Scientist: The target is an aspartate phosphatase from Bacillus thuringiensis, possibly just one domain: MRHVSEVTKNNPNHFKAFFVEAYEYYKINDHNYTDQLIQKGLKLSNDFNNQEFQHRFKILKALNNKVPTLTLETSISEGITYFKQEKLWECVKEYADILALKFYEENNHNKASQYFYMSNTAQKNELEKGALK

The starting design is a 63-residue minibinder: NPLTEEEKKFYLTFYEIFVETMLDLLEELKRRGASEEELEEVPRKAVERFARFMKRVDEIRRR

Predicted complex (target, then binder):
Amino acid sequence: MRHVSEVTKNNPNHFKAFFVEAYEYYKINDHNYTDQLIQKGLKLSNDFNNQEFQHRFKILKALNNKVPTLTLETSISEGITYFKQEKLWECVKEYADILALKFYEENNHNKASQYFYMSNTAQKNELEKGALK
Amino acid sequence: NPLTEEEKKFYLTFYEIFVETMLDLLEELKRRGASEEELEEVPRKAVERFARFMKRVDEIRRR
Repeated sequence: MRHVSEVTKNNPNHFKAFFVEAYEYYKINDHNYTDQLIQKGLKLSNDFNNQEFQHRFKILKALNNKVPTLTLETSISEGITYFKQEKLWECVKEYADILALKFYEENNHNKASQYFYMSNTAQKNELEKGALK
Repeated sequence: NPLTEEEKKFYLTFYEIFVETMLDLLEELKRRGASEEELEEVPRKAVERFARFMKRVDEIRRR
């Protein structure tokens, strides 16, 4: 798993591979190694001016650091603003789901419902786009 | 491990949101001339995702 972090230069999917690897280590609670991968991924996504992954790494950092849900909401909302602007509906769906579940877990049913609605609207937009070319 | 009244309301809220957005999706696809295959396949994908989401909700509830 570490060989992906030893990046081959000029691979256009390089920061995507870093993100996938970082997320896997995040899932197994290796928070120190996850943070190292995030730092490298942020540098690369900044170097390539890839705002999608700049936001995705920033959100993963907030998740990995277990920030309070309201702080996580700030990071995700900034990302969602960009994702909606770029019509990256799968990203909107994915990150709105995270907030819906977090707010549900904390018994904030009003916000949980709001983000679930956002996620379903994004899925609708995604499926409409995929069905029509 | 029966659902509380609050949990029932929340499950119903999630279900209502899903049904509403699914019906809007189907109406839009029909308006755009979607094939019979698209009208079957697209809702199936949405149902699969909703089932996975509600599984996560149920896991949280059981804690």

How does it sit?

Colleague: Its two helices lie against a mostly helical stretch of the target, from Lys93 to Leu132, so any residue numbered above 63 is the target's. The binder's Phe14, Ile17, Phe50 and Phe53 gather around the target's Phe116. Its Phe10, Val57 and Ile60 meet Tyr104, while its Arg49 forms a salt bridge with Asp97. All structures and outcomes here are computed rather than measured, with binding changes reflecting how a structure prediction model rates each variant's interface.

Scientist: The first trial is p.Thr13Leu, in the first helix, where threonine only grazes the target's Ser113. What happens?

Colleague: It is predicted to be helpful and becomes the working design. Leucine rests against Ser113, the binder's Lys9 reaches His109, and its Phe10 reaches Asn107 and Asn108. The longer nonpolar side chain probably fills spare room and settles this end of the helix.

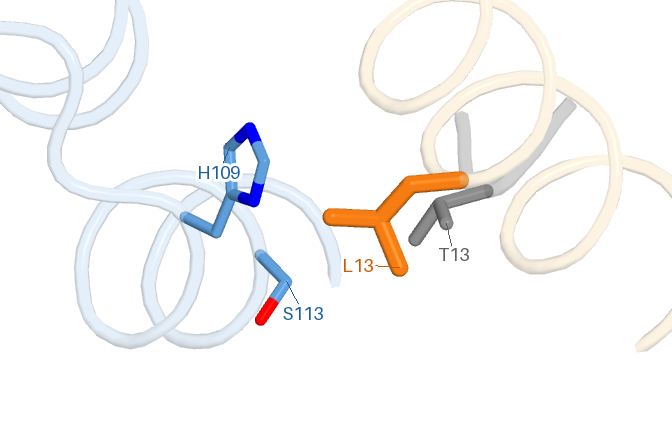
Close-up of p.Thr13Leu with the target's His109 and Ser113 in blue, the old side chain in gray and the new one in orange. The close-ups each come from a single predicted structure, whose polar contacts are dashed; the text follows the consensus of the predictions, so the two can differ.

Scientist: In the second helix, Phe50 leans on the target's Phe116. What about p.Phe50Tyr?

Colleague: The prediction is that it's harmful. Tyrosine keeps the Phe116 contact, but the binder's Ile17 loses Asn120. The added hydroxyl may be hard to accommodate in a nonpolar cluster.

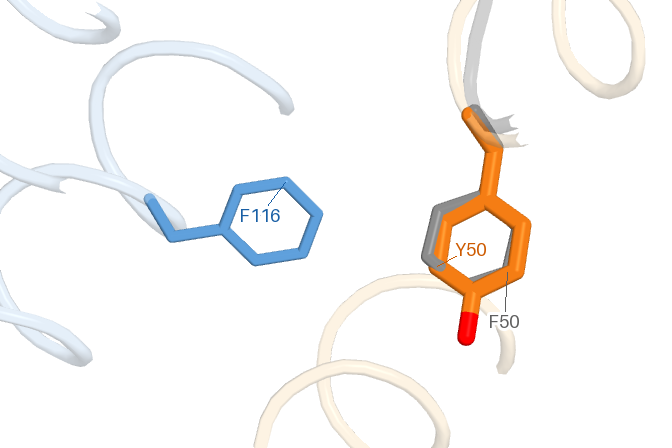
The p.Phe50Tyr mutation beside the target's Phe116.

Scientist: One turn away, Ala46 just brushes Gln123 and Leu127. How does p.Ala46Leu fare?

Colleague: It is predicted to be harmful. Leucine makes fuller contact with both, yet the binder's Thr21 shifts from Tyr117 to Lys124. The extra bulk may nudge the neighboring helix out of place.

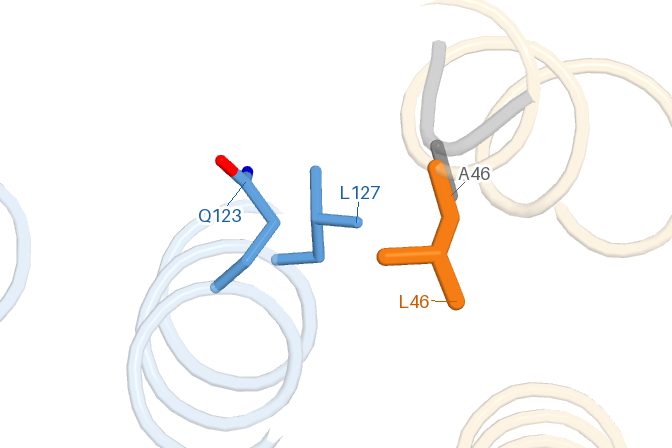
Position 46 in p.Ala46Leu, with the target's Gln123 and Leu127.

Scientist: Back to Phe50 and its contact with Phe116. And p.Phe50Leu?

Colleague: That mutation is predicted to be harmful. Leucine hardly reaches Phe116, and the binder's Lys9 and Phe10 give up their newly gained contacts. Taken with the tyrosine result, this suggests the site prefers an aromatic ring without a polar tip.

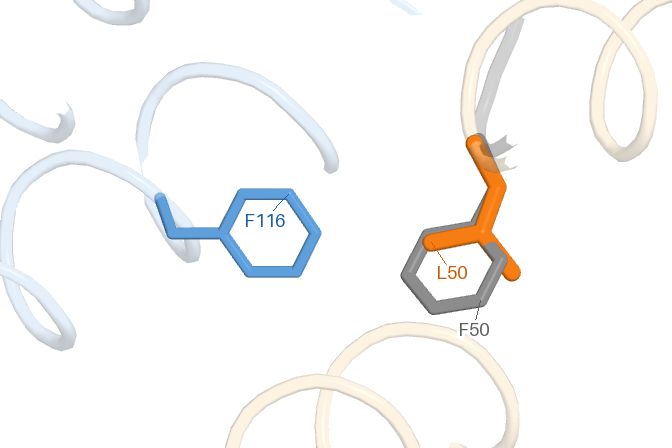
A view of p.Phe50Leu and the target's Phe116.

Scientist: Late in the second helix, Ile60 touches Leu101, Tyr104 and Glu105. What does p.Ile60Ala do?

Colleague: It is predicted to be very harmful. Alanine stays against Tyr104 and Glu105 but loses Leu101, and the binder's Lys9 leaves His109. A methyl group is probably too short to cover the target's nonpolar leucine.

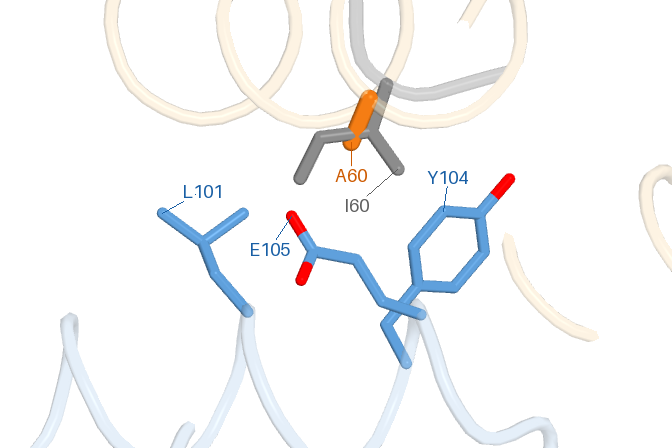
The target's Leu101, Tyr104 and Glu105 around p.Ile60Ala.

Scientist: Arg56 also lies against Leu101. What comes of p.Arg56Trp?

Colleague: It comes out as harmful in the prediction. Tryptophan touches the same leucine and gains nothing else. The contacts don't explain the drop, though a bulky, rigid ring may fit less easily than a flexible chain.

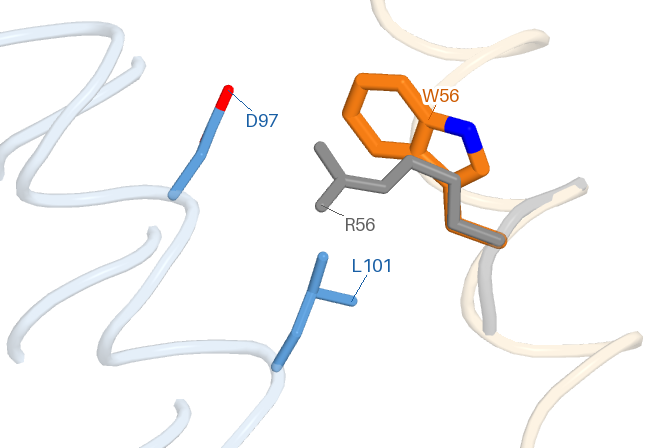
Close-up of p.Arg56Trp with the target's Asp97 and Leu101.

Scientist: Phe14, in the first helix, now sits among Tyr104, Ala112 and Phe116. How about p.Phe14Tyr?

Colleague: The mutation is predicted to be severely harmful. The ring trades Ala112 for Ser113. Elsewhere on the binder, Phe10 loses Tyr104 and Asn107, Lys9 loses His109, and Arg49 comes close to the like-charged Lys93. Making room for the hydroxyl probably displaces the ring and its neighbors.

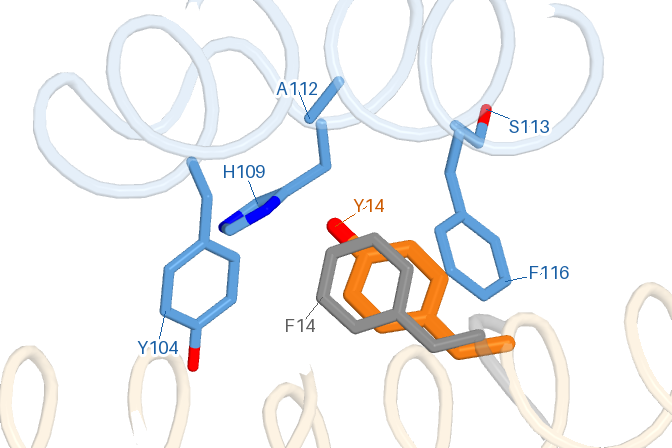
The p.Phe14Tyr mutation among the target's Tyr104, His109, Ala112, Ser113 and Phe116.

Scientist: Arg49, in the second helix, has its salt bridge to Asp97, hydrogen bonds to Ser119 and Asn120, and contacts with Lys93 and Gln123. What happens with p.Arg49His?

Colleague: This is predicted to be helpful, and it joins Leu13 in the working design. Histidine hydrogen-bonds to Asp97 and Ser119 and nestles against Lys93, Ser119 and Gln123. The salt bridge and the Asn120 bond go, but a compact, mostly neutral ring may satisfy this polar patch without putting positive charge beside Lys93.

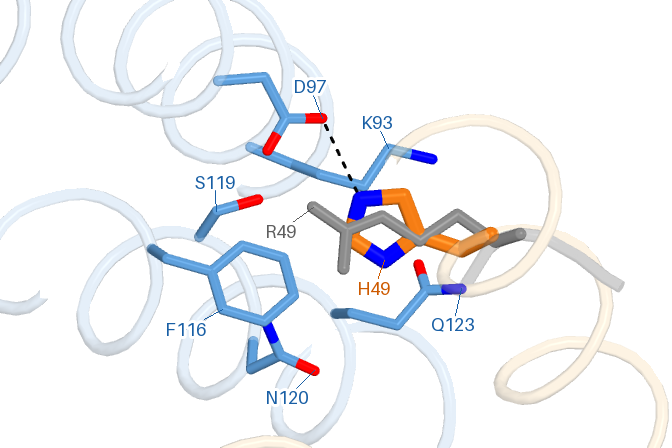
Position 49 in p.Arg49His, with the target's Lys93, Asp97, Phe116, Ser119, Asn120 and Gln123.

Scientist: Returning to Ile60, against Leu101, Tyr104 and Glu105, what about p.Ile60Arg?

Colleague: It is predicted to be harmless, with no real gain, so isoleucine stays. Arginine loses Tyr104 and forms a salt bridge with Glu105, while the binder's Arg63 loses its own bridge to that glutamate. Unlike alanine, arginine still reaches Leu101, which may be why it is tolerated.

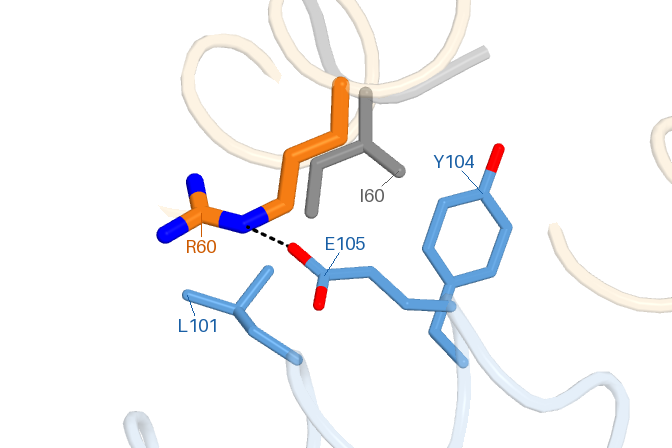
A view of p.Ile60Arg with the target's Leu101, Tyr104 and Glu105.

Scientist: Next door, Arg61 only skims Tyr104. And p.Arg61His?

Colleague: That is predicted to be strongly harmful. Histidine does lie against Tyr104 and hydrogen-bond to it, and the binder's Leu29 reaches Leu132. However, its Phe10 loses Asn107 and its Thr21 loses a hydrogen bond to Asn120. The local gain may come at the cost of the wider fit.

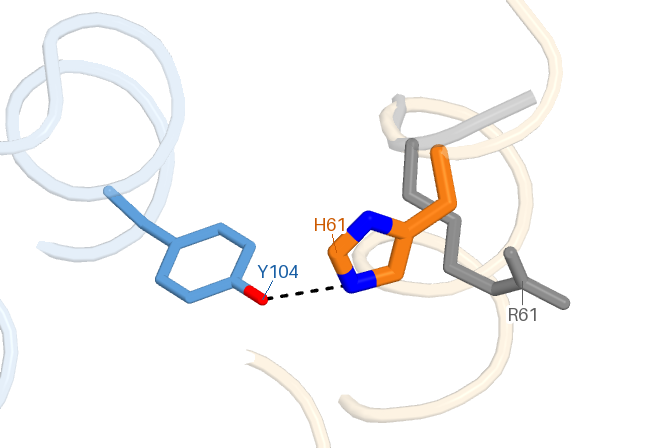
The target's Tyr104 beside p.Arg61His.

Scientist: What does p.Arg56Glu do, reversing the charge of the residue resting on Leu101?

Colleague: The reversal is predicted to be harmless, though no better, and isn't kept. Glutamate still touches Leu101. The binder's His49 gains a hydrogen bond to Gln123 as its Thr21 loses the one to Asn120. Given the tryptophan result, a flexible chain seems to matter more here than charge.

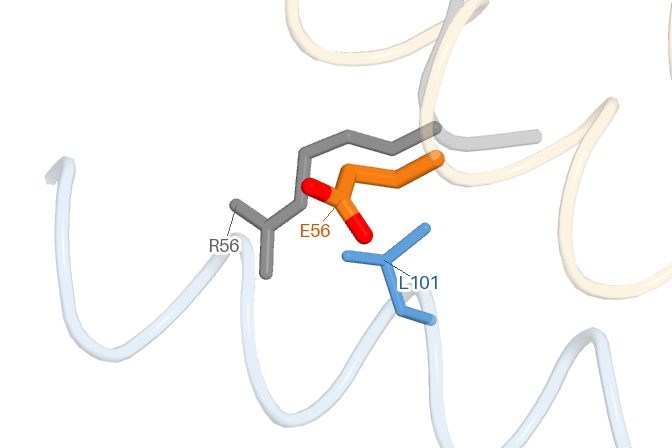
Close-up of p.Arg56Glu and the target's Leu101.

Scientist: Glu38, early in the second helix, contacts Ala131. How does p.Glu38Ala fare?

Colleague: Predicted binding hardly moves, so it's harmless but not adopted. Alanine keeps that contact, and the binder's Leu29 picks up Ala131 and Leu132. Its Asp24 loses Lys124, and its Thr21 loses the Asn120 bond. The carboxylate apparently adds little at this edge.

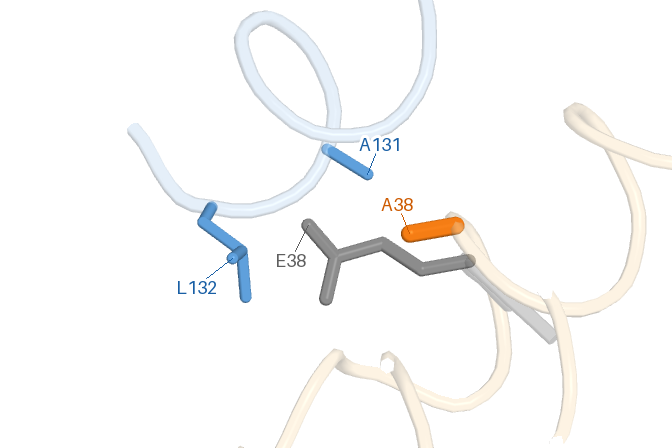
The p.Glu38Ala mutation with the target's Ala131 and Leu132.

Scientist: Early in the first helix, Lys9 is now only in glancing contact with His109. What about p.Lys9Gln?

Colleague: It is predicted to be harmless, and the working design stays as it is. Glutamine sits more fully against His109 without a benefit, so this peripheral spot probably accepts either long polar side chain.

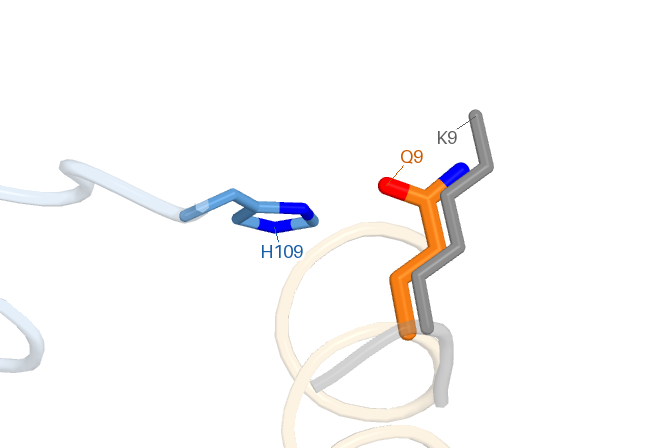
Position 9 in p.Lys9Gln, beside the target's His109.

Scientist: With His49 in place, Phe14 still touches Tyr104, Ala112 and Phe116. What does p.Phe14Tyr do in this setting?

Colleague: Here it is predicted to be harmful, though less drastically than before. The ring again swaps Ala112 for Ser113. The binder's Phe10 loses Asn107, and its Thr21 loses Tyr117 and the Asn120 bond. Seeing the same shift in both settings suggests the pocket suits an unsubstituted ring.

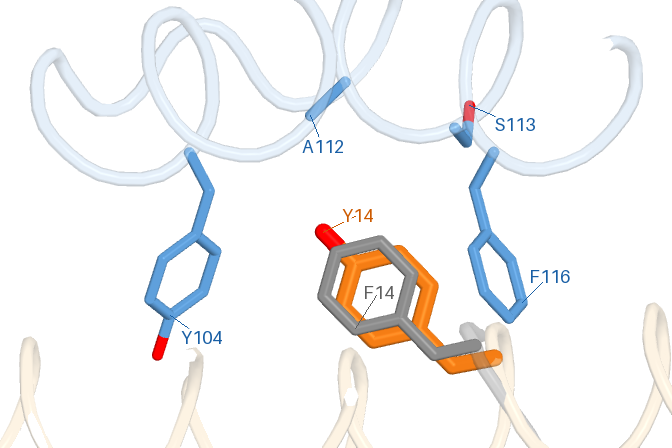
A view of p.Phe14Tyr with the target's Tyr104, Ala112, Ser113 and Phe116.

Scientist: And p.Arg61Trp, at the arginine that skims Tyr104?

Colleague: The prediction marks it as very harmful. Tryptophan makes just as little contact with Tyr104, so the contacts offer no explanation. Since both rings tried here fare badly, arginine's charge or flexibility may matter near the helix end.

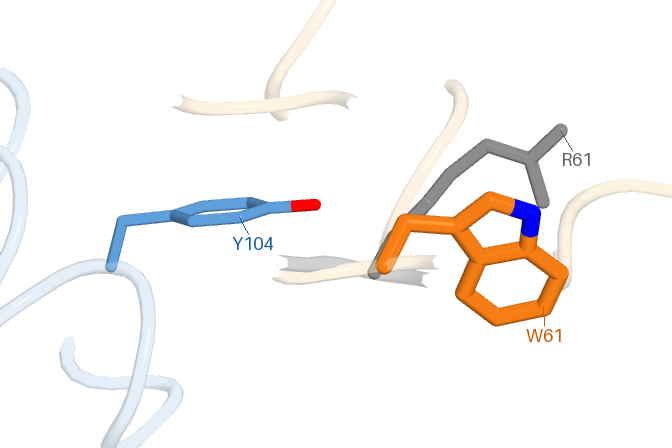
Close-up of p.Arg61Trp with the target's Tyr104.

Scientist: Phe53, in the second helix, lies across Asp97, Ala100, Leu101 and Phe116. What follows from p.Phe53Gly?

Colleague: It is predicted to be highly harmful. Glycine holds no lasting contact with the target. The binder's Phe14 loses Tyr104 and Ala112, its Phe10 moves off Asn107 and onto Ser113 and Phe116, and its His49 meets Asn120. Removing the ring probably leaves a cavity, and glycine may also loosen the helix.

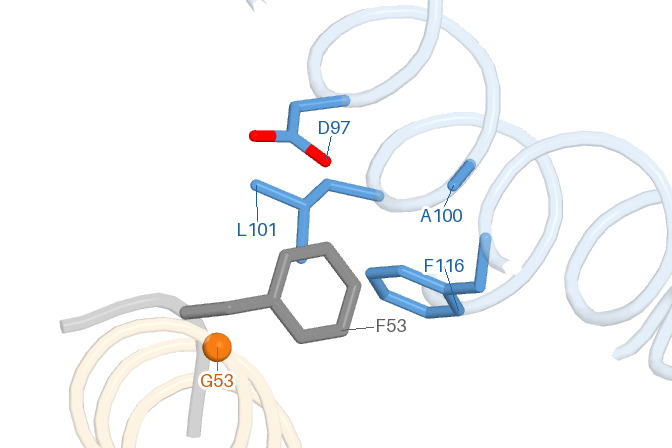
The target's Asp97, Ala100, Leu101 and Phe116 around p.Phe53Gly.

Scientist: Leu25, in the first helix, touches Lys124, Leu127 and Glu128. How about p.Leu25Met?

Colleague: This one is predicted to be harmless, but offers no advance and is set aside. Methionine keeps Lys124 and Leu127 while losing Glu128. The binder's His49 gains a bond to Gln123, its Thr21 loses the Asn120 bond, and its Asp24 leaves Lys124. Similar bulk plausibly gives a similar fit.

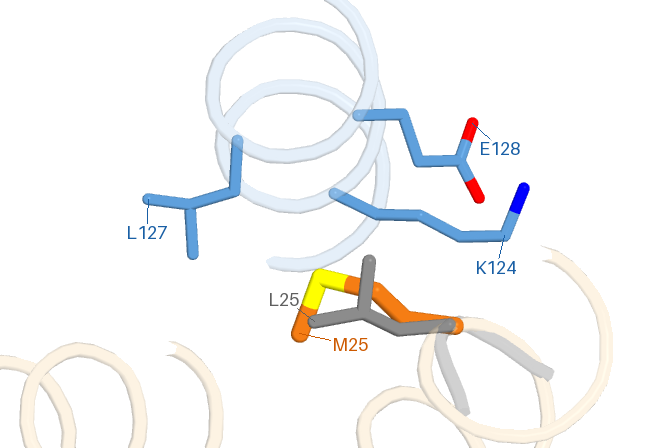
The p.Leu25Met mutation with the target's Lys124, Leu127 and Glu128.

Scientist: Lys45, in the second helix, rests on Leu127. What happens with p.Lys45Phe?

Colleague: It is predicted to be harmless, with too little change to carry forward. Phenylalanine keeps Leu127, with a backbone hydrogen bond to Gln123, and the binder's His49 trades contact with Gln123 for closer contact with Asp97. Lysine's hydrocarbon stem may already cover the leucine well enough.

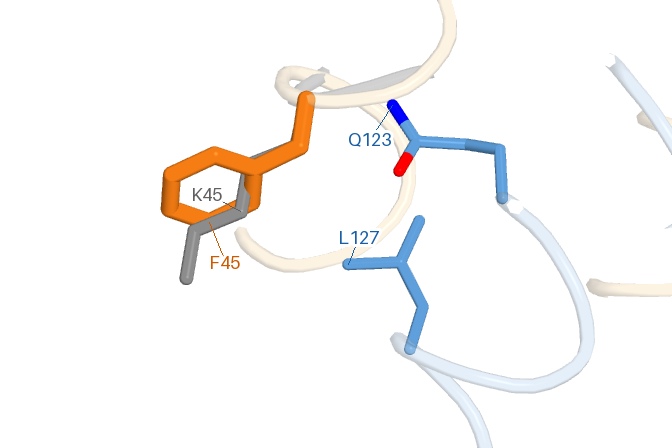
Position 45 in p.Lys45Phe, with the target's Gln123 and Leu127.

Scientist: Back at Leu25, against Lys124, Leu127 and Glu128, what does p.Leu25Ala do?

Colleague: It is predicted to be helpful and enters the working design. Alanine touches only Lys124, while the binder's His49 now lies against Asp97 and Asn120 as well. A small, helix-friendly residue may let the binder seat better than leucine or methionine allows.

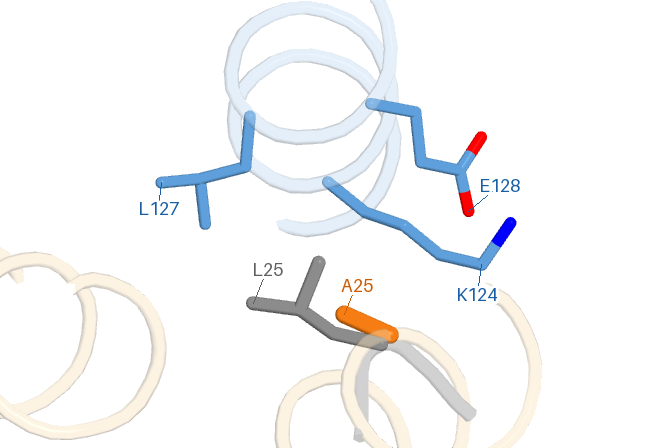
A view of p.Leu25Ala with the target's Lys124, Leu127 and Glu128.

Scientist: Which design is best overall?

Colleague: The one carrying p.Thr13Leu+p.Leu25Ala+p.Arg49His. Its modelled interface is confident, and it is predicted to bind far better than the starting design.

Its sequence is: NPLTEEEKKFYLLFYEIFVETMLDALEELKRRGASEEELEEVPRKAVEHFARFMKRVDEIRRR

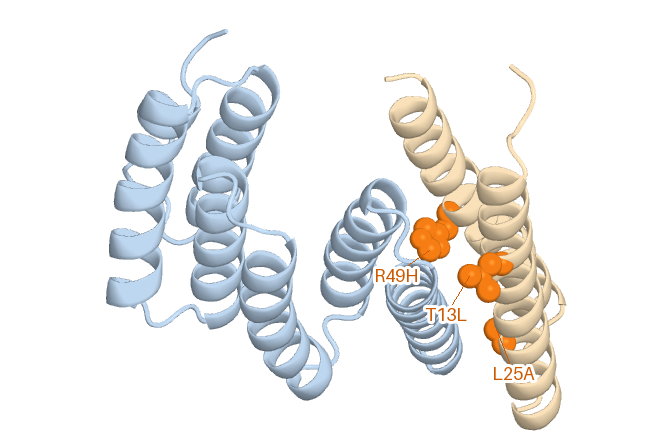
The whole final complex, with the target in pale blue, the binder in pale orange and the side chains that differ from the start as orange spheres.

Scientist: So what does this target want from a binder?

Colleague: The predictions favor phenylalanines at binder positions 14, 50 and 53, around the target's Phe116. Position 60 needs enough length to reach Leu101, as isoleucine and arginine have. They also favor leucine at 13 against Ser113, histidine at 49 bonding to Asp97 and Ser119, and a small alanine at 25 beside Lys124. Positions 9, 38 and 45 appear more forgiving, and 56 accepts a flexible chain of either charge.

They disfavor tyrosine at 14 or 50, shrinking 50, 53 or 60, leucine's bulk at 46, tryptophan at 56, and rings in place of Arg61. Extra contact at the mutated residue is a poor guide by itself: the predictions favor side chains that fit while leaving the rest of both helices well seated.